# Editing a nanobody against bis(5'-nucleosyl)-tetraphosphatase

The target is bis(5'-nucleosyl)-tetraphosphatase [asymmetrical] from Phycisphaeraceae.

Target sequence: MDRDHSCGVIPVFIEPGEPRRYLLVQHNAGHWGFPKGHPERGESSLETAIRELHEETGLTSDRIISDHPFSERYVFRKGSGRVVDKSVTYFIGFMDTLDVAYQDDELQDAQWGDLEATLGRMSFEEGRKLLMEVHAFLDRDASR

Starting nanobody, numbered sequentially along the chain: EVQLVESGGGLVQAGGSLRLSCVASGITDEIEANAWYRQPPGNERDWVATIEGNRVGNADSVKGRFTVSRDNAKNTLYLQMNSLEPEDTATYYCWDDERKIWGQGTLVTVSS

Backbone model:
Amino acid sequence: MDRDHSCGVIPVFIEPGEPRRYLLVQHNAGHWGFPKGHPERGESSLETAIRELHEETGLTSDRIISDHPFSERYVFRKGSGRVVDKSVTYFIGFMDTLDVAYQDDELQDAQWGDLEATLGRMSFEEGRKLLMEVHAFLDRDASR
Amino acid sequence: EVQLVESGGGLVQAGGSLRLSCVASGITDEIEANAWYRQPPGNERDWVATIEGNRVGNADSVKGRFTVSRDNAKNTLYLQMNSLEPEDTATYYCWDDERKIWGQGTLVTVSS
């Protein structure tokens, strides 16, 4: 069994009187999800998530919710017979700008959207489920 | 040499169907296509569909018409293309995201 763990930030942008907007990226496999990547030696999950956000999108934030991570996990078998145990840990991060500077060799595209647009653009059901959990969390904490 | 080989392209009338296949050449199981792209004449290569385990994602332009699937025993990636439109005319490529390998491409032409 191969373990594959990544960490990422769920980028959120809030303007008064407007719906929350979320950033999705198009990964090189073509599917849309949140920015993420693998830890480098000695990194915590939060450190990895912050670094990958910046490397992939150019975004930074000093307003990351570090004490309430969200996760995806699933297991699948490849054609080779390898079993892959894939997991991703995400942290919500509030952005000060919508300006994204992604690198072509890491991502194909990046798009902001409100909840409905983001749910429609996400490629996998597991990501949509996670976004609904994030949405519910943010609604319960209206100060965010 | 090319390590991923698409087949099943050709000329088809609008409204018709085609099934594309993508197989790895040779005997290695480490090469495993999981995505389809297409390049319309004179345009950029566009994402079509991706499969990972039992998870499937599709571009909006093909949602409900195209279905990606895998036969792991044959190490073959498929794209079932229904209700074809002239705008679907393109060279179709399979992609192995883990190994970063493109297939050779197979031309699909949809006539009106």

All structures and outcomes here are computed predictions, not experimental measurements.

## E30D and G53Y

The binder's E30, in CDR1, has no steady contact, and G53, in CDR2, only grazes target F76. Swapped into the starting design, E30D and G53Y greatly boost predicted binding, making this the parent.

D30 packs against target K78 and hydrogen bonds to the backbone of G79 and S80. Y53 lies against target Y74, F76 and K86 and hydrogen bonds to D4. A ring plausibly covers this aromatic patch better than glycine can, though either edit could supply the gain.

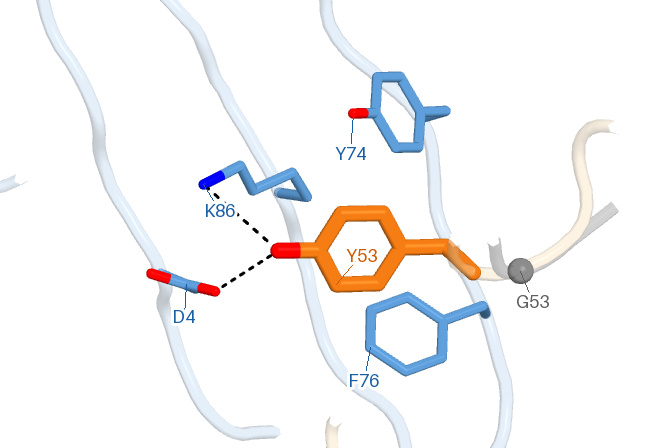
G53Y near target D4, Y74, F76 and K86, with the old binder overlaid on the new pose (old side chain gray, new one orange, target residues blue). Throughout, dashed lines are the polar contacts of just the one model drawn; the description keeps to bonds found in a majority of the models.

## T50D and K100R

The binder's T50 hydrogen bonds to the backbone of target A29 and rests on H31, while K100 has no steady contact. With T50D and K100R, the binder is predicted to grip far worse, and the parent stays.

No reliable pose emerges. Burying a charge where threonine sat could be costly, but K100R may also contribute.

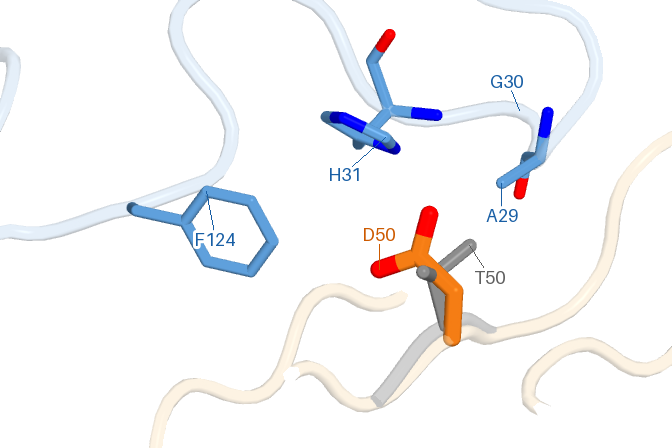
T50D overlaid on the earlier pose, near target A29, G30, H31 and F124.

## N54P and V56T

In the binder's CDR2, N54 hydrogen bonds to the backbone of target V75 and packs against F76. V56 brushes target S123 and F124. Carrying N54P and V56T, the binder is expected to attach more firmly, and it becomes the parent.

P54 rests on target Y74, while T56 remains peripheral. Binder E52 picks up target H31, and Y53 trades its bond to target D4 for a backbone hydrogen bond to K86. Proline may stiffen the loop in a useful shape, although neither edit is tested alone.

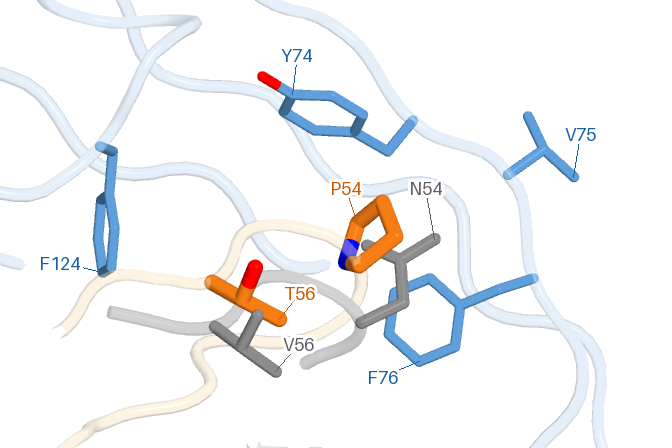
N54P and V56T with target Y74, V75, F76 and F124.

## G57N and K100Q

The binder's G57 skims target S123 and F124, and K100 barely reaches target N28. Putting G57N and K100Q into the parent severely impairs predicted binding, so both are dropped.

The model finds no convincing pose. There may be too little room for asparagine at 57, but its effect cannot be separated from that of K100Q.

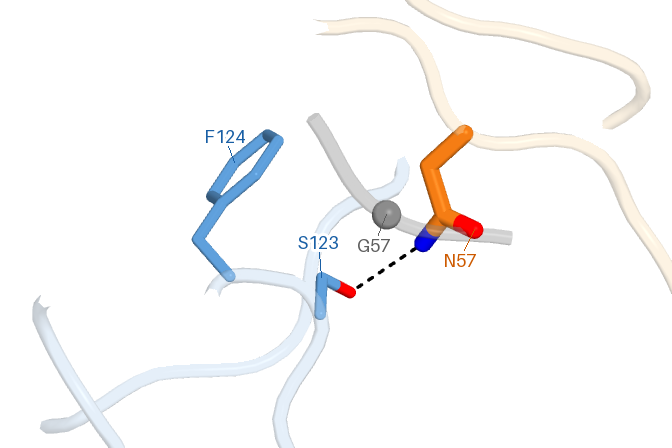
G57N beside target S123 and F124.

## E52T

The binder's E52 forms a salt bridge with target K36, hydrogen bonds to H31, and packs against H31 and F124. With E52T, the modelled grip is much worse, and the parent is kept.

T52 touches only target F124, and binder Y53 loses its backbone bond to target K86. Threonine is short and neutral, so the likely cost is leaving this lysine-bearing part of the target without an acidic partner.

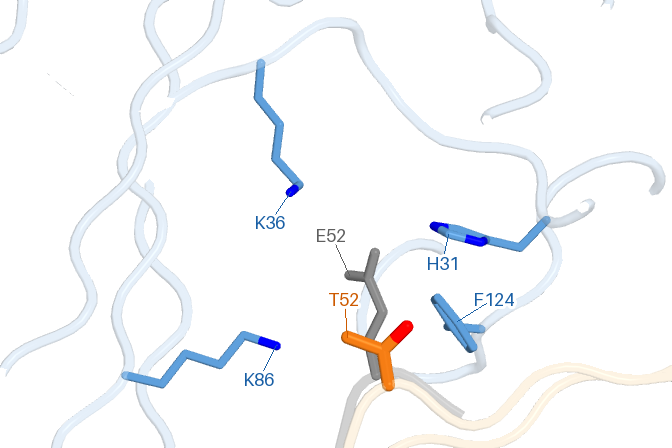
E52T with target H31, K36, K86 and F124.

## R55Y

The binder's R55 lies along target Y74, F124 and E126 and forms a salt bridge with E72, though it also sits near the like charges of K36 and K86. Carrying R55Y, the binder is predicted to attach far less firmly. The edit is discarded.

Y55 packs against the same residues but cannot form the salt bridge, and binder T50 and E52 lose contacts with target H31. Arginine's pairing with the acid appears to outweigh any repulsion from the lysines.

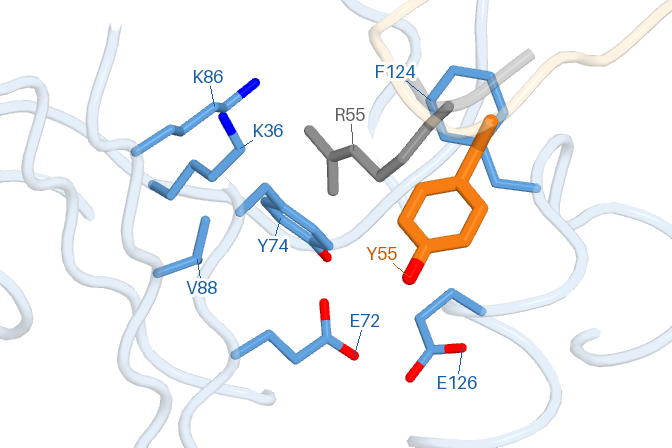
R55Y among target K36, E72, Y74, K86, F124 and E126.

## E52I and G57A

This design replaces the binder's E52, partner to target H31 and K36, and G57, which lightly touches target S123 and F124. Together, E52I and G57A sharply weaken computed binding, leaving the parent in place.

I52 packs against target F76 and F124, and A57 against S123 and F124. The salt bridge is gone, however, and binder A35 and Y37 lose target A29. Both the missing charge and crowding at 57 are plausible causes.

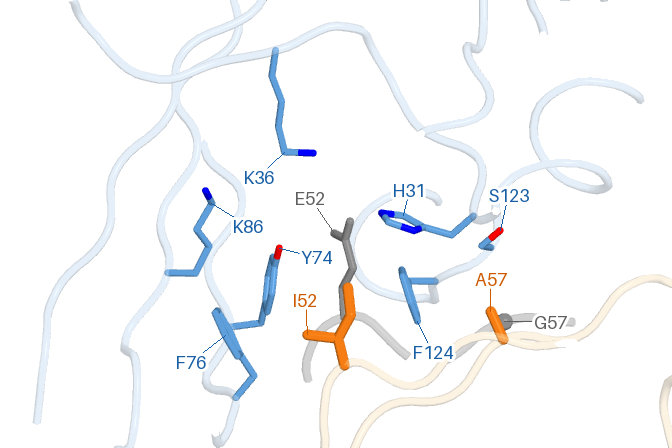
E52I and G57A with target H31, K36, F76, S123 and F124.

## D30N and R55Y

By now the binder's D30 only grazes target K78, while R55 pairs with target E72. With D30N and R55Y, the predicted grip is worse, and neither edit is kept.

N30 has no steady contact. Y55 again preserves the packing without the salt bridge, and binder E52 loses its own bridge to target K36. The drop is smaller than with R55Y alone, which the contacts do not explain.

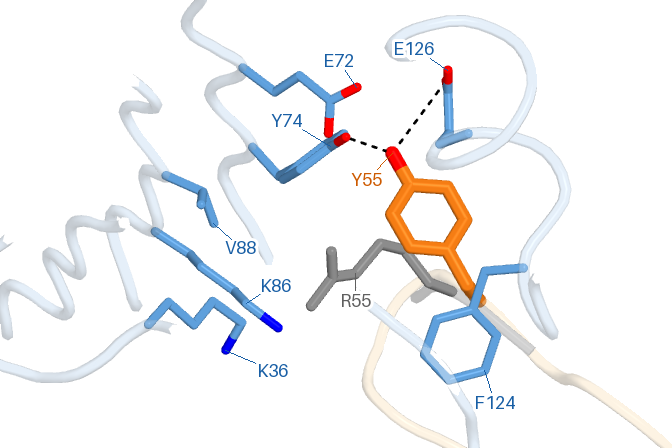
R55Y with target K36, E72, Y74, F124 and E126.

## G57V

The binder's G57 has no side chain and barely meets target S123 and F124. Carrying G57V, the binder is expected to attach much less firmly, so the parent stands.

V57 packs against target H31, S123 and F124, but binder A35 and Y37 lose target A29, and Y37 loses its hydrogen bond to the backbone of target G30. The added bulk probably wedges the partners apart, which would also fit the designs with alanine and asparagine here.

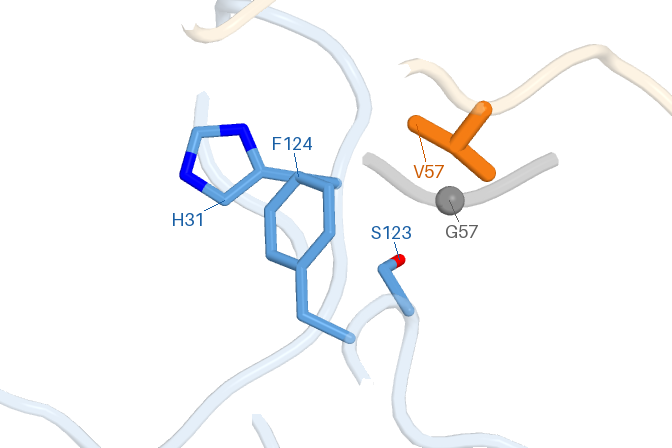
G57V beside target H31, S123 and F124.

## Y53I and P54T

The binder's Y53 packs against target F76 and bonds through its backbone to K86, while P54 rests on target Y74. Swapped into the parent, Y53I and P54T strongly impair predicted binding and are set aside.

I53 touches target Y74, F76 and K86, but T54 has no steady contact, and binder E52 loses target H31 and K36. The pair may reshape CDR2 enough to pull that acid out of position.

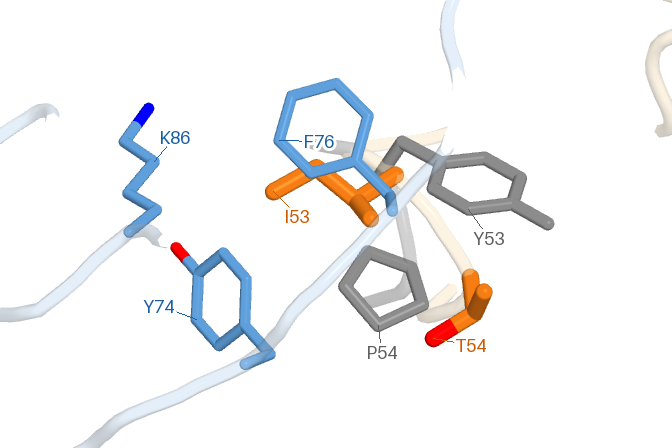
Y53I and P54T with target Y74, F76 and K86.

## E52D and Y53F

The binder's E52 engages target H31, K36 and F124, and Y53 meets target F76 and K86. With E52D and Y53F, the modelled grip is about the same, and the parent is retained.

D52 forms a salt bridge with target K86 instead of K36 and still touches F124. F53 keeps the tyrosine's contacts, and binder D30 gains a bridge to target K78. An acid at 52 and a ring at 53 seem to matter more than their exact identities.

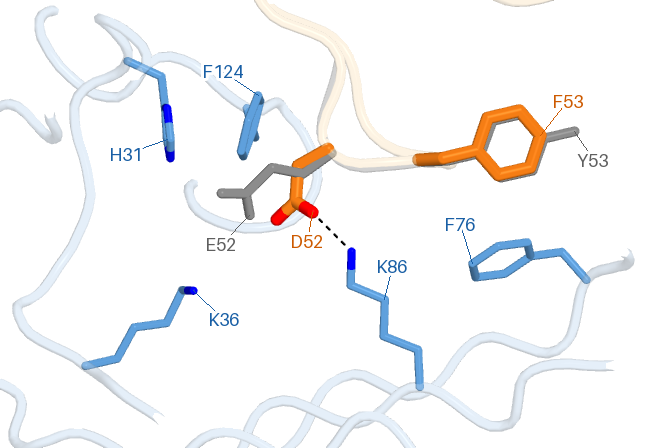
E52D and Y53F with target H31, K36, F76, K86 and F124.

## A33T

The binder's A33, in CDR1, has no steady contact with the target. Carrying A33T, the binder is predicted to attach more firmly, and this design becomes the parent.

T33 itself only brushes target A29 and H31. Nearby, binder D29 gains a salt bridge with target K78 and a hydrogen bond to S80, and binder I31 settles on target F76, although E52 lets go of target H31. The benefit is probably indirect, through the positioning of CDR1.

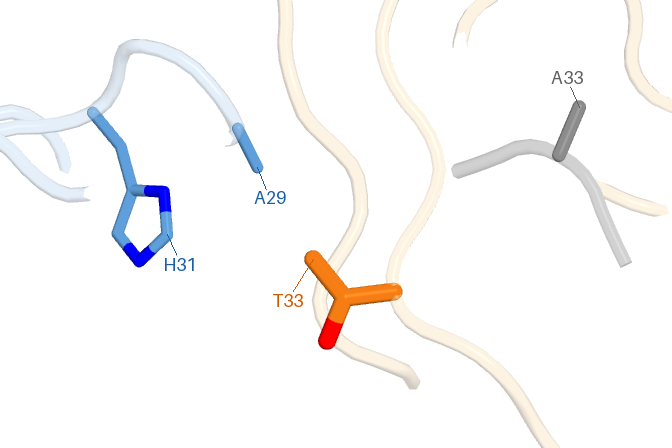
A33T near target A29 and H31, with the old binder overlaid on the new pose.

## E52W and W95Q

The binder's E52 pairs with target K36 and touches F124, while W95, in CDR3, packs against target A29. Introducing E52W and W95Q greatly reduces computed binding, so the parent is unchanged.

W52 spreads over target K36, K86, V88 and F124, and Q95 hydrogen bonds to the backbone of target N28. Binder D29 loses its bridge to target K78, and I31 leaves target F76. Broader packing at 52 may be a poor substitute for charge, though losing W95 could matter too.

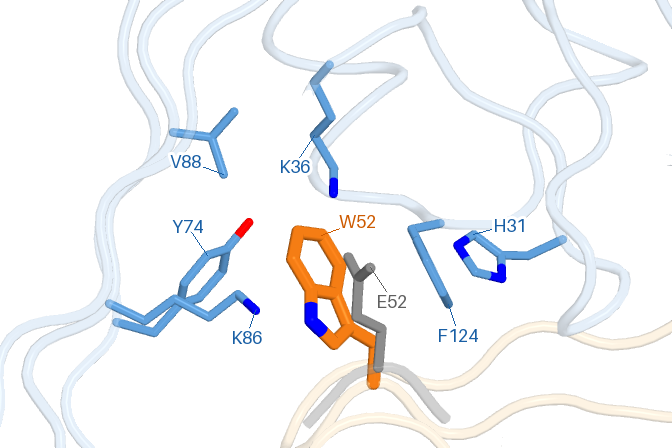
E52W with target H31, K36, K86, V88 and F124.

## I31F and G57Y

The binder's I31 packs against target F76 and K78, and G57 skims target S123 and F124. With I31F and G57Y, the predicted grip is far worse, and both are rejected.

The pose shifts. F31 makes only a backbone hydrogen bond with target G79, Y57 presses on target S123 and F124, and binder Y37 again loses target A29. This fits crowding at 57, although the larger residue at 31 may share responsibility.

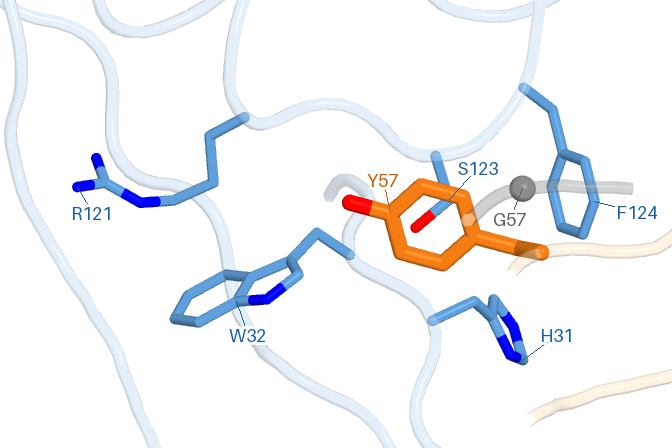
G57Y near target H31, W32, R121, S123 and F124.

## R55Q and T56P

The binder's R55 pairs with target E72 and lies across Y74, F124 and E126, while T56 barely meets target S123 and F124. Carrying R55Q and T56P, the binder is expected to attach far less firmly. The parent stays.

Q55 keeps only target F124, P56 grazes S123, and binder D29 and I31 lose contacts. Glutamine lacks arginine's charge and reach, and proline may also distort the loop.

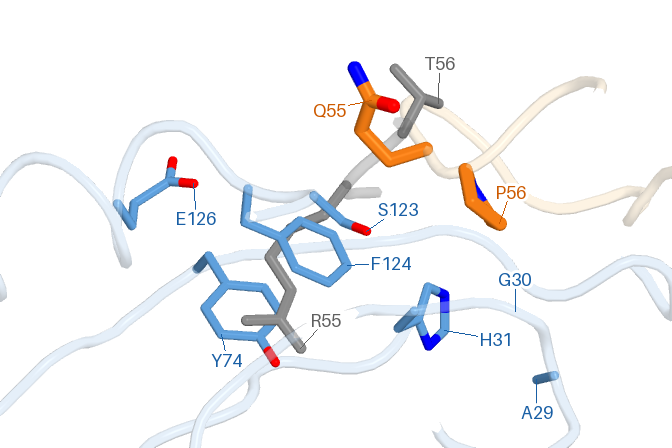
R55Q and T56P with target Y74, S123, F124 and E126.

## E52W and W95A

The binder's E52, which bridges to target K36, and W95, which rests on target A29, are again replaced together. Swapped into the parent, E52W and W95A severely impair predicted binding and go no further.

No dependable pose is found. Losing both the acid and the CDR3 ring may leave too little to anchor the binder, but their shares are unknown.

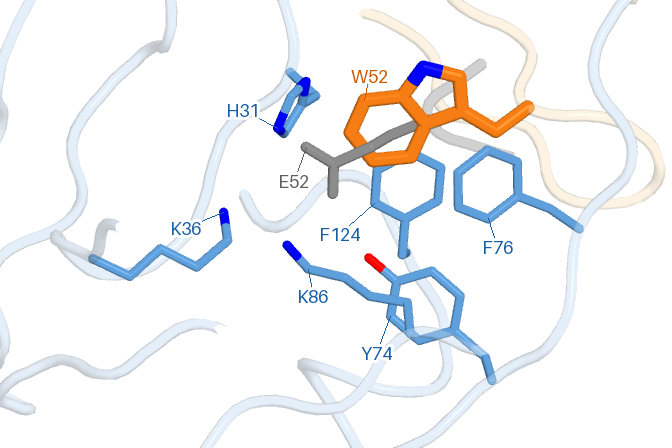
E52W near target H31, K36, Y74, F76, K86 and F124.

## T56Q

The binder's T56 has only glancing contact with target S123 and F124. With T56Q, the computed grip is about the same, and the parent keeps its threonine.

Q56 touches the same residues just as lightly, suggesting that this side chain contributes little directly.

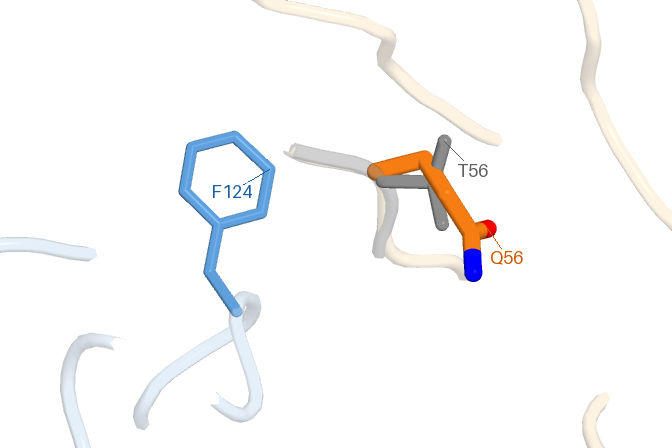
T56Q beside target F124.

## T33Q and T56H

The binder's T33 brushes target A29 and H31, and T56 brushes target S123 and F124. Carrying T33Q and T56H, the binder is predicted to attach less firmly, so the parent remains.

Both new residues stay peripheral, but binder D29 loses its bonds to target K78 and S80, and I31 leaves target F76. These contacts arrived with A33T, which points tentatively to T33Q, though T56H is not ruled out.

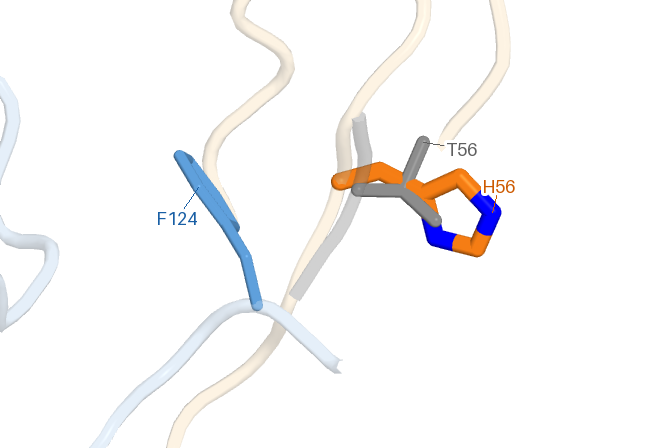
T56H beside target F124.

## What this target wants

The best design carries E30D, A33T, G53Y, N54P and V56T, and is predicted to bind far better than the start, with a confidently modelled interface.

Its sequence is: EVQLVESGGGLVQAGGSLRLSCVASGITDDIETNAWYRQPPGNERDWVATIEYPRTGNADSVKGRFTVSRDNAKNTLYLQMNSLEPEDTATYYCWDDERKIWGQGTLVTVSS

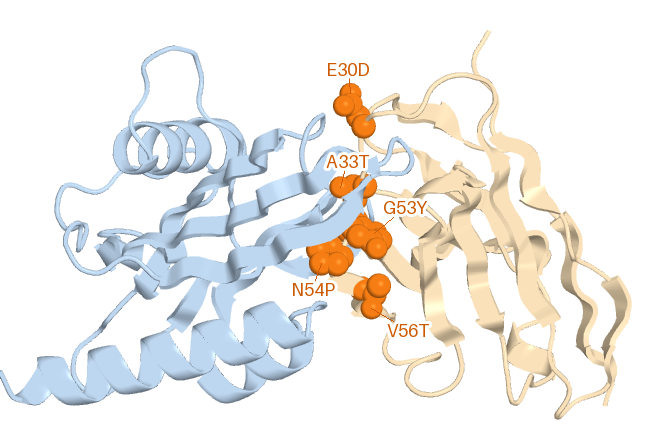
The whole final complex, with the target pale blue, the binder pale orange and the side chains that differ from the start as orange spheres.

In the binder's CDR2, the predictions favor an acid at 52 facing target K36 or K86, and arginine at 55 reaching target E72. Between them, an aromatic ring at 53 and proline at 54 cover target Y74 and F76, though neither is tested alone. Position 57 does best as glycine, while 56 accepts threonine or glutamine.

In CDR1, they favor threonine at 33, apparently because it helps binder D29 reach target K78 and S80, and I31 reach target F76. The binder's A35, Y37, W47, T50, W95 and D97 hold the target's N28 to H31 stretch through packing and backbone hydrogen bonds, and are mostly untested.

The predictions argue against removing the charge at 52 or 55 and against adding bulk at 57. They also urge caution with aspartate at 50 or replacing W95, both tried only alongside other edits. Extra packing by one residue repeatedly comes with lost contacts elsewhere, so the modelled fit of the whole loop is the better guide.